# Side-chain replacements in a minibinder against a toxin-antitoxin translational repressor

Target sequence: MPTWDQLQTFRQDLKSLTPAQRKAFRKAVAKFVADLRAAKFRKSLRVKKMSGHEDIWEMTWAPDGRATFQYGDEVQSGEQHIVWRRIGTHDIFDRP

Starting binder, 64 residues: EPEEEVYLVRMPSGRIYEVFRLKSGRVFIVAEEPDAAVEAHIRKLFPKAKSVTMLFGLADPDLQ

Predicted structure:
Amino acid sequence: MPTWDQLQTFRQDLKSLTPAQRKAFRKAVAKFVADLRAAKFRKSLRVKKMSGHEDIWEMTWAPDGRATFQYGDEVQSGEQHIVWRRIGTHDIFDRP
Amino acid sequence: EPEEEVYLVRMPSGRIYEVFRLKSGRVFIVAEEPDAAVEAHIRKLFPKAKSVTMLFGLADPDLQ
Repeated sequence: MPTWDQLQTFRQDLKSLTPAQRKAFRKAVAKFVADLRAAKFRKSLRVKKMSGHEDIWEMTWAPDGRATFQYGDEVQSGEQHIVWRRIGTHDIFDRP
Repeated sequence: EPEEEVYLVRMPSGRIYEVFRLKSGRVFIVAEEPDAAVEAHIRKLFPKAKSVTMLFGLADPDLQ
């Protein structure tokens, strides 16, 4: 099971979302975790590195919904560790 | 298929858990902490699940 942390900015971003948006994100995270364990992300998540950022990745959780993350040092041996950075609309790419 | 992928499960304690069932047969429980009783209950509800995994830190405080 992959592990993760959330930056303070991510927690604040989550609070600004509607309940429906947070639910959509949780559904996308379930898919993200399943795909990470299978070592291949499905196309609908559009997981990719952000242009101009070596260590920052993005994921799509809704038509206008985006989140950024980075990989961190493993907390549990052999499990990927994810650090969620920002969540919101595509405007978050100005402040990943 | 969004309806098929999301369930609300009420435990005997009265607490409600969001449960996601993916088309692959993987099941995810949104929780704040490990809970073997909840996991066992969900495994009984989804006996054909390929896996049952808890997701932490994402629970909706308004669900209760």

The target is the cytotoxic translational repressor of a toxin-antitoxin stability system from the Terrabacteria group. The site centres on a target helix, where basic K23, R26, K27 and K31 lie beside nonpolar F25, V29, A30, V33 and A34. It also takes in the target's M1, R42 and S44, and a strand carrying W4 and Q6.

All complexes here are modelled, and the outcomes drawn from them are predictions rather than measurements. Each round makes replacements in the parent, the best binder so far.

## The binder's sheet and the target helix

Round 1 makes L55→F in the binder's fourth strand, where leucine touches target W4, V29 and A30. Predicted affinity is lower, and the starting design remains the parent. The phenylalanine cannot be placed reliably, so crowding by the ring is only a guess.

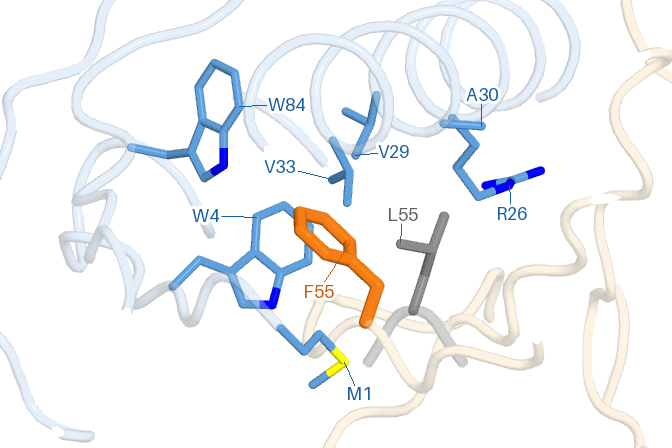
L55→F near target W4, V29, A30 and V33, with the old side chain gray, the new one orange and target residues blue. The close-ups each come from a single predicted structure, whose polar contacts are dashed; the description keeps to bonds found in a majority of the models.

Round 2 tries V6→D in the first strand, where valine rests against target K23. The modelled interface improves greatly, and this variant becomes the parent. Aspartate forms salt bridges with target K23 and K27, and elsewhere binder D60 pairs with target R22. A carboxylate probably complements these lysines in a way that valine cannot.

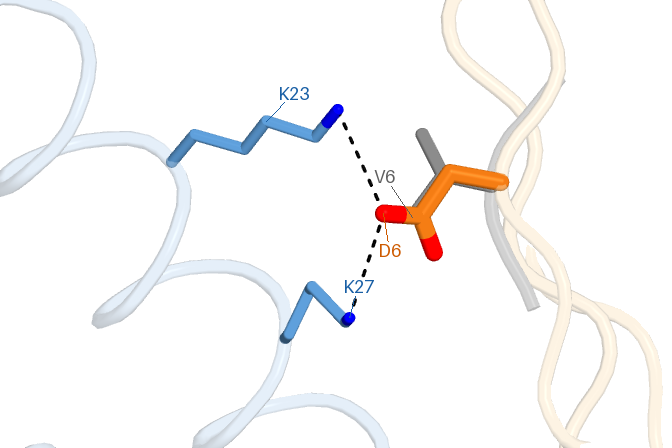
V6→D beside target K23 and K27.

In round 3, F20→A replaces a second-strand ring that lies against target K23, R26 and K27. Computed binding goes down sharply, so phenylalanine stays. No dependable bound arrangement emerges for the variant. Lysine and arginine have long hydrocarbon stems, and alanine is presumably too small to cover them.

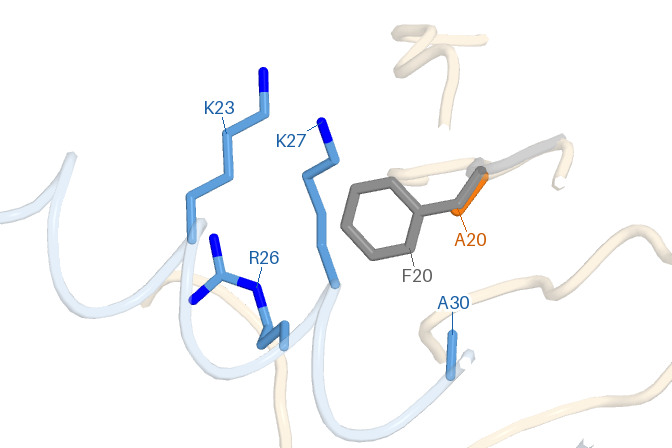
F20→A laid onto the parent's pose, with target K23, R26, K27 and A30.

Round 4 makes T53→G in the fourth strand, where the parent's threonine hydrogen-bonds to target R37. The modelled interaction gets weaker, and the replacement is dropped. Glycine only grazes target M1, and the salt bridge from binder D60 to target R22 disappears. Both the lost contacts and a more flexible strand may contribute.

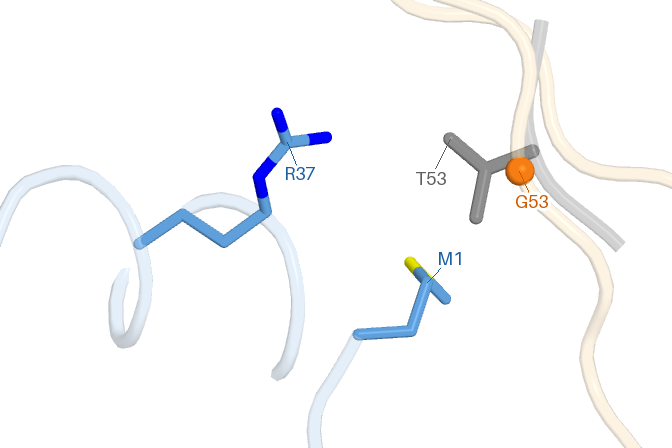
T53→G with target M1 and R37.

## The first and fourth strands

Round 5 tests E4→L in the first strand, where glutamate forms salt bridges with target K27 and K31. Predicted affinity is higher, and L4 joins D6 in the parent. Leucine lies along both lysines, while neighbouring binder E3 takes up a salt bridge to K31 and reaches target R42. The binder seems to gain nonpolar contact while keeping these charges paired through E3 and D6.

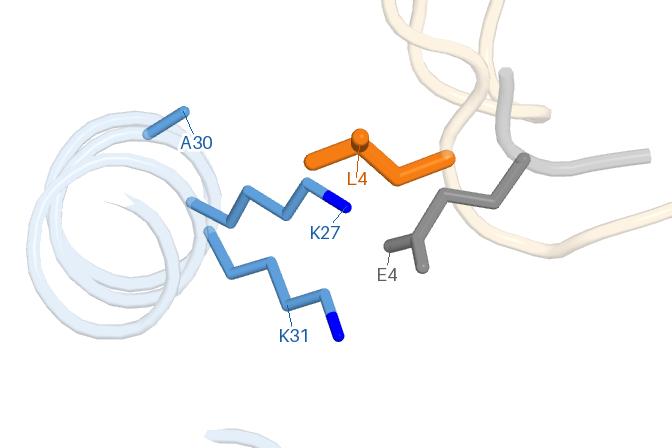
E4→L near target K27, A30 and K31.

Round 6 brings F56→P to the fourth strand, at a residue whose backbone hydrogen-bonds to target W4. Computed binding is essentially unchanged, and the parent is kept. Proline touches W4, but the hydrogen bond is gone, consistent with its lack of an amide hydrogen. The new contact may offset that loss.

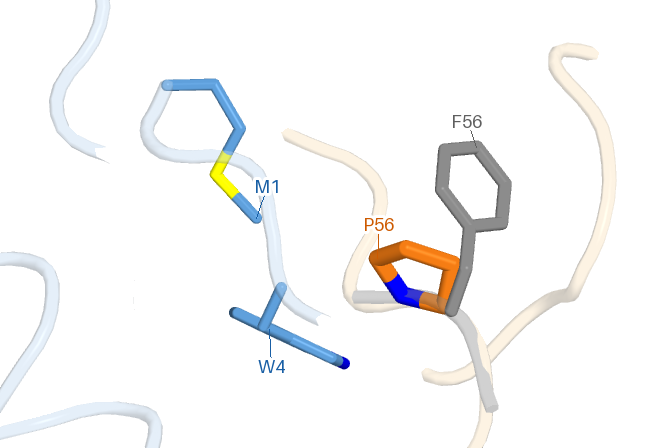
F56→P beside target M1 and W4.

## Around target A30

Round 7 combines L22→I/F28→Y. Binder L22, in the second strand, touches target A30, and binder F28, in the third, covers A30, V33 and A34. The modelled interface deteriorates badly, and neither replacement is kept. Isoleucine adds target K31 and tyrosine retains the old ring's partners, so the contacts do not explain the loss. Branching near the backbone or a hydroxyl on a nonpolar patch could be costly, but the two effects cannot be separated.

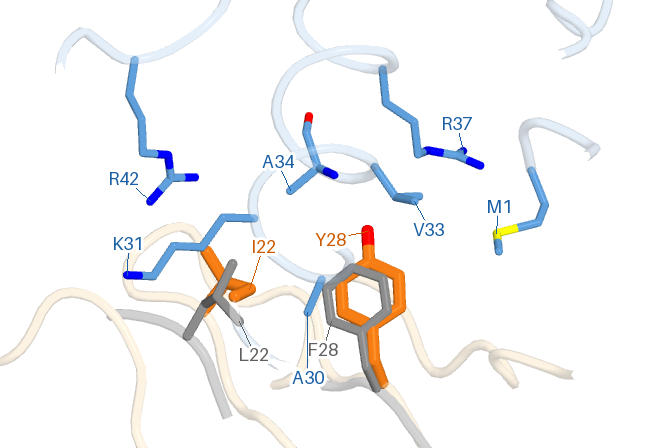
L22→I/F28→Y around target A30, K31, V33 and A34.

Round 8 applies L55→F to the current parent, whose leucine touches target W4 and A30. Predicted affinity is again lower, and leucine stays. The ring keeps both partners and also reaches target M1. Since the extra contact brings no benefit, shape probably matters more here than bulk.

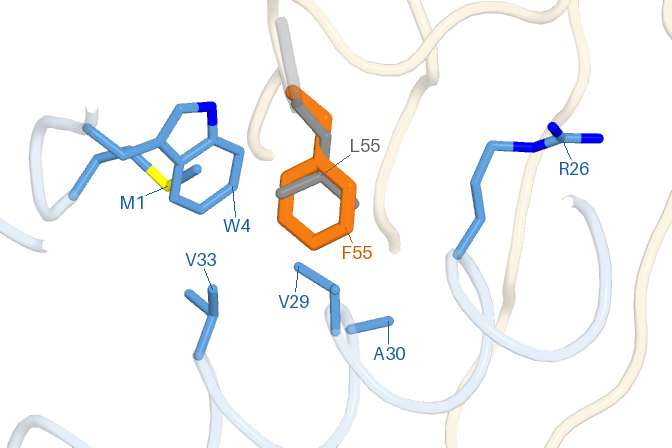
L55→F among target M1, W4, V29, A30 and V33.

In round 9, L4→F replaces the leucine lying along target K27 and K31. The modelled interaction gets much weaker, leaving the parent in place. Phenylalanine touches both lysines plus target A30, while binder E3 loses its close packing against target R42. A rigid ring may fit this spot poorly and shift the neighbouring loop.

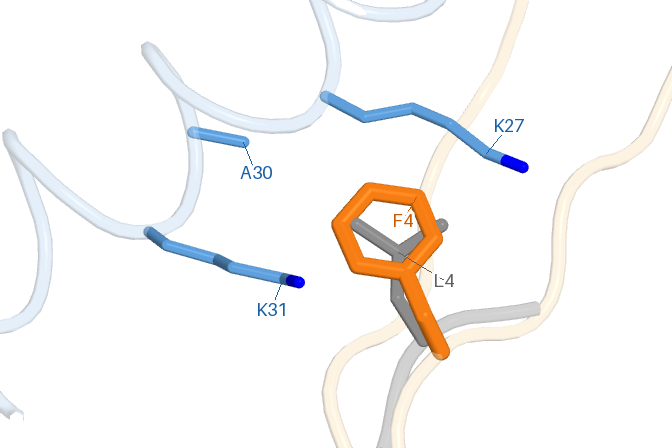
L4→F with target K27, A30 and K31.

Round 10 pairs F28→H/D60→E. The phenylalanine covers target A30, V33 and A34, and the loop aspartate just brushes target R26. Computed binding goes down steeply, and the pair is discarded. Histidine hydrogen-bonds to the A30 backbone and touches A30 and V33 but loses A34, while glutamate forms salt bridges with target R22 and R26. A polar ring on this nonpolar patch may outweigh those gains, though neither replacement is tested alone.

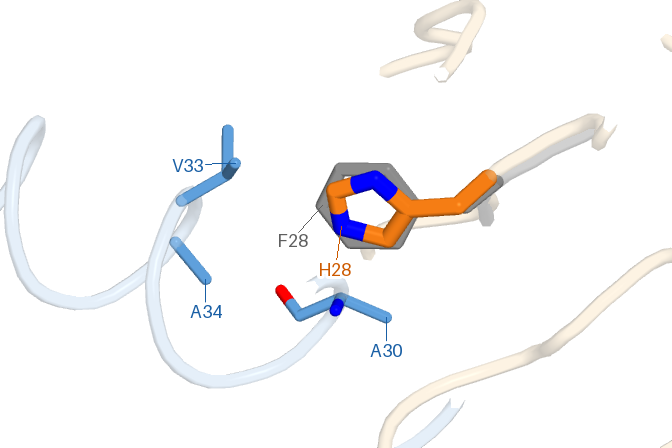
F28→H against target A30, V33 and A34.

Round 11 makes F28→N by itself, at the same ring over target A30, V33 and A34. Predicted affinity is far lower, so F28 is retained. Asparagine keeps only a faint contact with A30. This suggests that the patch needs a large nonpolar cover, which also fits the tyrosine and histidine variants.

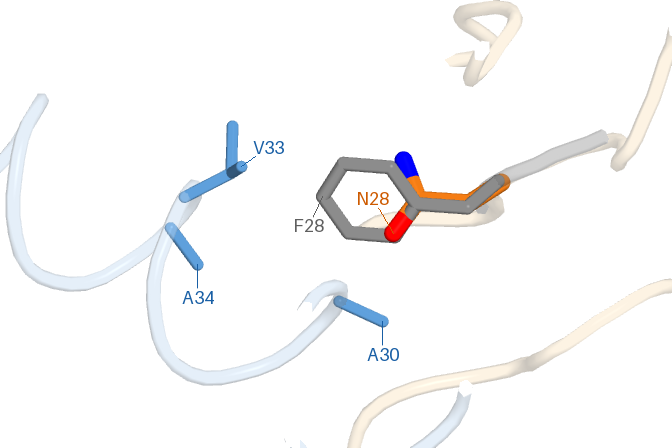
F28→N against target A30, V33 and A34.

## The binder's N-terminal loop and the sheet face

Round 12 makes E3→D/L55→Q. Binder E3 lies against target K31 and R42 and forms salt bridges with both, while binder L55 touches target W4 and A30. The modelled interface deteriorates severely, and the parent stands. Aspartate keeps only the R42 bridge, glutamine touches target W4 and V29, and binder L58 loses W4. On this round alone, either the shorter acid or the polar amide could be responsible.

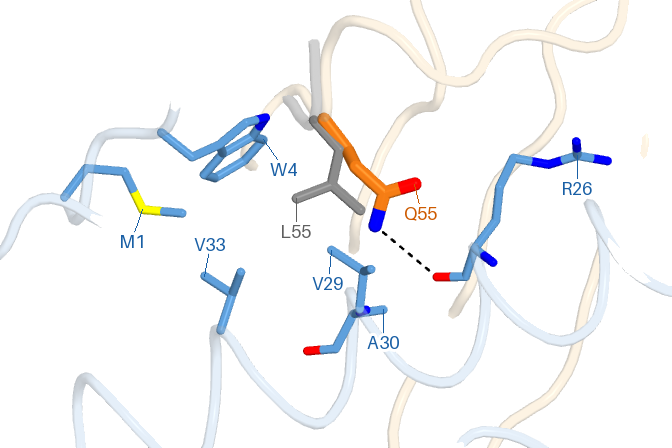
L55→Q among target W4, V29, A30 and V33.

Round 13 isolates E3→D, shortening the acid that pairs with target K31 and R42. Computed binding holds about level, and the parent keeps glutamate. Aspartate again bridges only to R42, so the link to K31 appears dispensable. The loss in round 12 therefore probably comes from L55→Q, which puts a polar group in nonpolar surroundings.

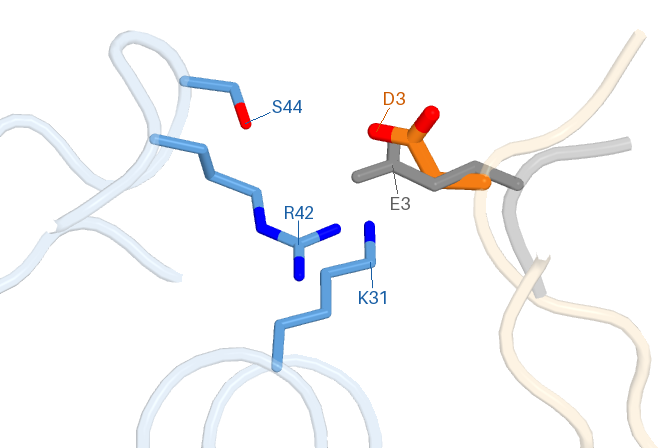
E3→D near target K31, R42 and S44.

Round 14 tries L22→F, where leucine touches target A30. The modelled interaction becomes far weaker, and the replacement is set aside. Phenylalanine contacts target A30 and K31, as isoleucine does in round 7. These contacts offer no clear cause, but the space may suit leucine's particular shape.

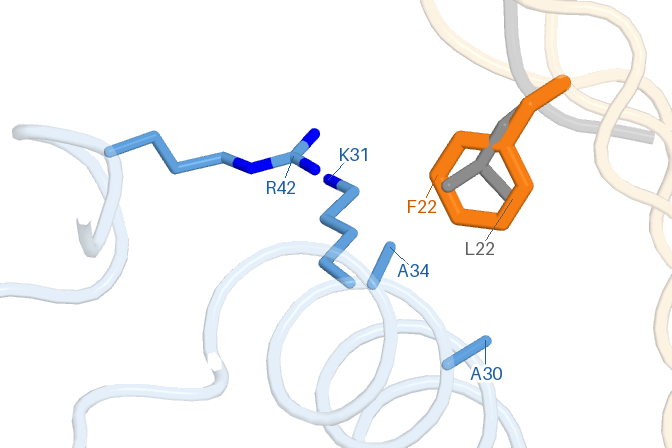
L22→F with target A30, K31, A34 and R42.

Round 15 combines E1→D/F56→L. Binder E1 has no lasting target contact, and binder F56 hydrogen-bonds through its backbone to target W4. Computed binding goes up, and both replacements enter the parent. Aspartate forms a salt bridge with target K31, and leucine preserves the backbone bond. Binder E3 trades target R42 for a hydrogen bond to S44, and binder L55 gains target V33. The new charge pair is a plausible contributor, but neither replacement can be credited separately.

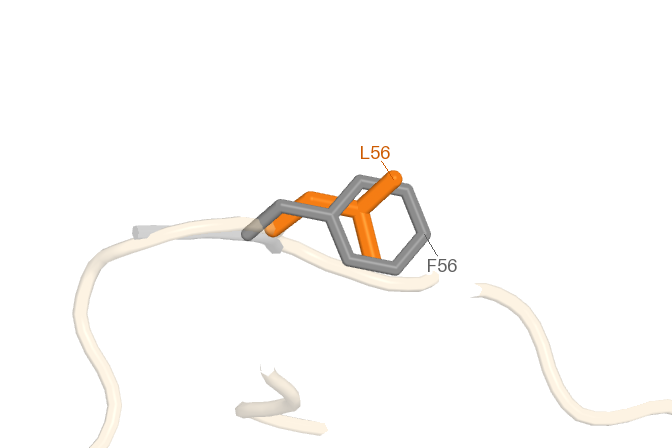
F56→L, with no target residue close enough to be drawn.

Round 16 tests R26→M/G57→D. Binder R26, in the third strand, touches target A34 and hydrogen-bonds to its backbone, while binder G57 makes a backbone hydrogen bond to target Q6. Predicted affinity is about the same, so the parent is unchanged. Methionine lies against target A34 and R37, and aspartate keeps the bond to Q6. The added packing may balance the arginine's lost hydrogen bond, although the pair could hide opposing effects.

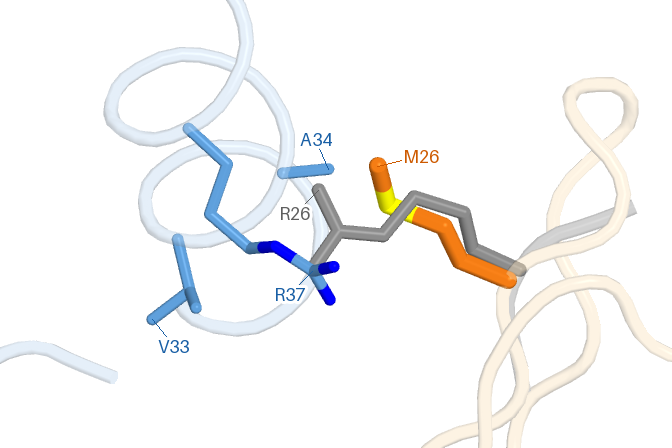
Binder R26→M near target V33, A34 and R37.

## The whole interface

The best design carries E1→D/E4→L/V6→D/F56→L. Its interface is modelled with confidence, and its predicted affinity is far higher than that of the starting binder.

Best binder sequence: DPELEDYLVRMPSGRIYEVFRLKSGRVFIVAEEPDAAVEAHIRKLFPKAKSVTMLLGLADPDLQ

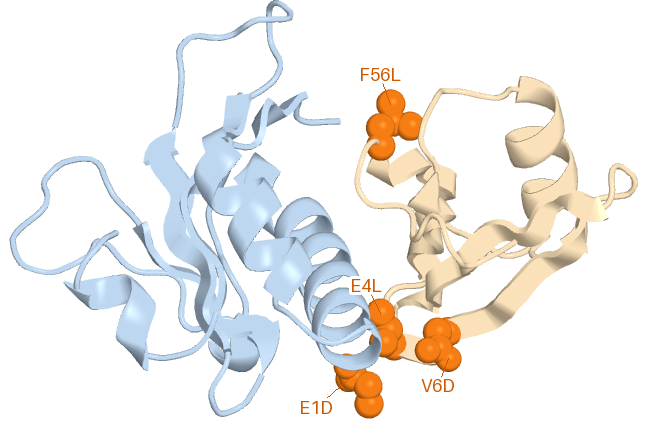
The final complex, with the target pale blue, the binder pale orange and side chains that differ from the start as orange spheres.

The predictions favor acidic side chains facing the target's basic helix. Binder D6, paired with target K23 and K27, has the clearest support. Alongside it, binder E18 pairs with target K23 and R26, and binder D1 and E3 with target K31. The stems of these basic residues also take nonpolar cover, from phenylalanine at binder position 20 and leucine at position 4.

Around target A30, V33 and A34, the models prefer phenylalanine at binder position 28 and leucines at 22 and 55. Binder L58, never varied, covers target W4, F25, R26 and V29. Binder positions 56 and 57 hold the target strand through their backbones and appear more tolerant of side-chain changes.

The predictions argue against cutting back binder F20 or T53, placing polar groups at 28 or 55, and enlarging the leucines at 4, 22 or 55 to phenylalanine. They favor nonpolar side chains of closely matched size, bordered by acids within reach of the target's lysines.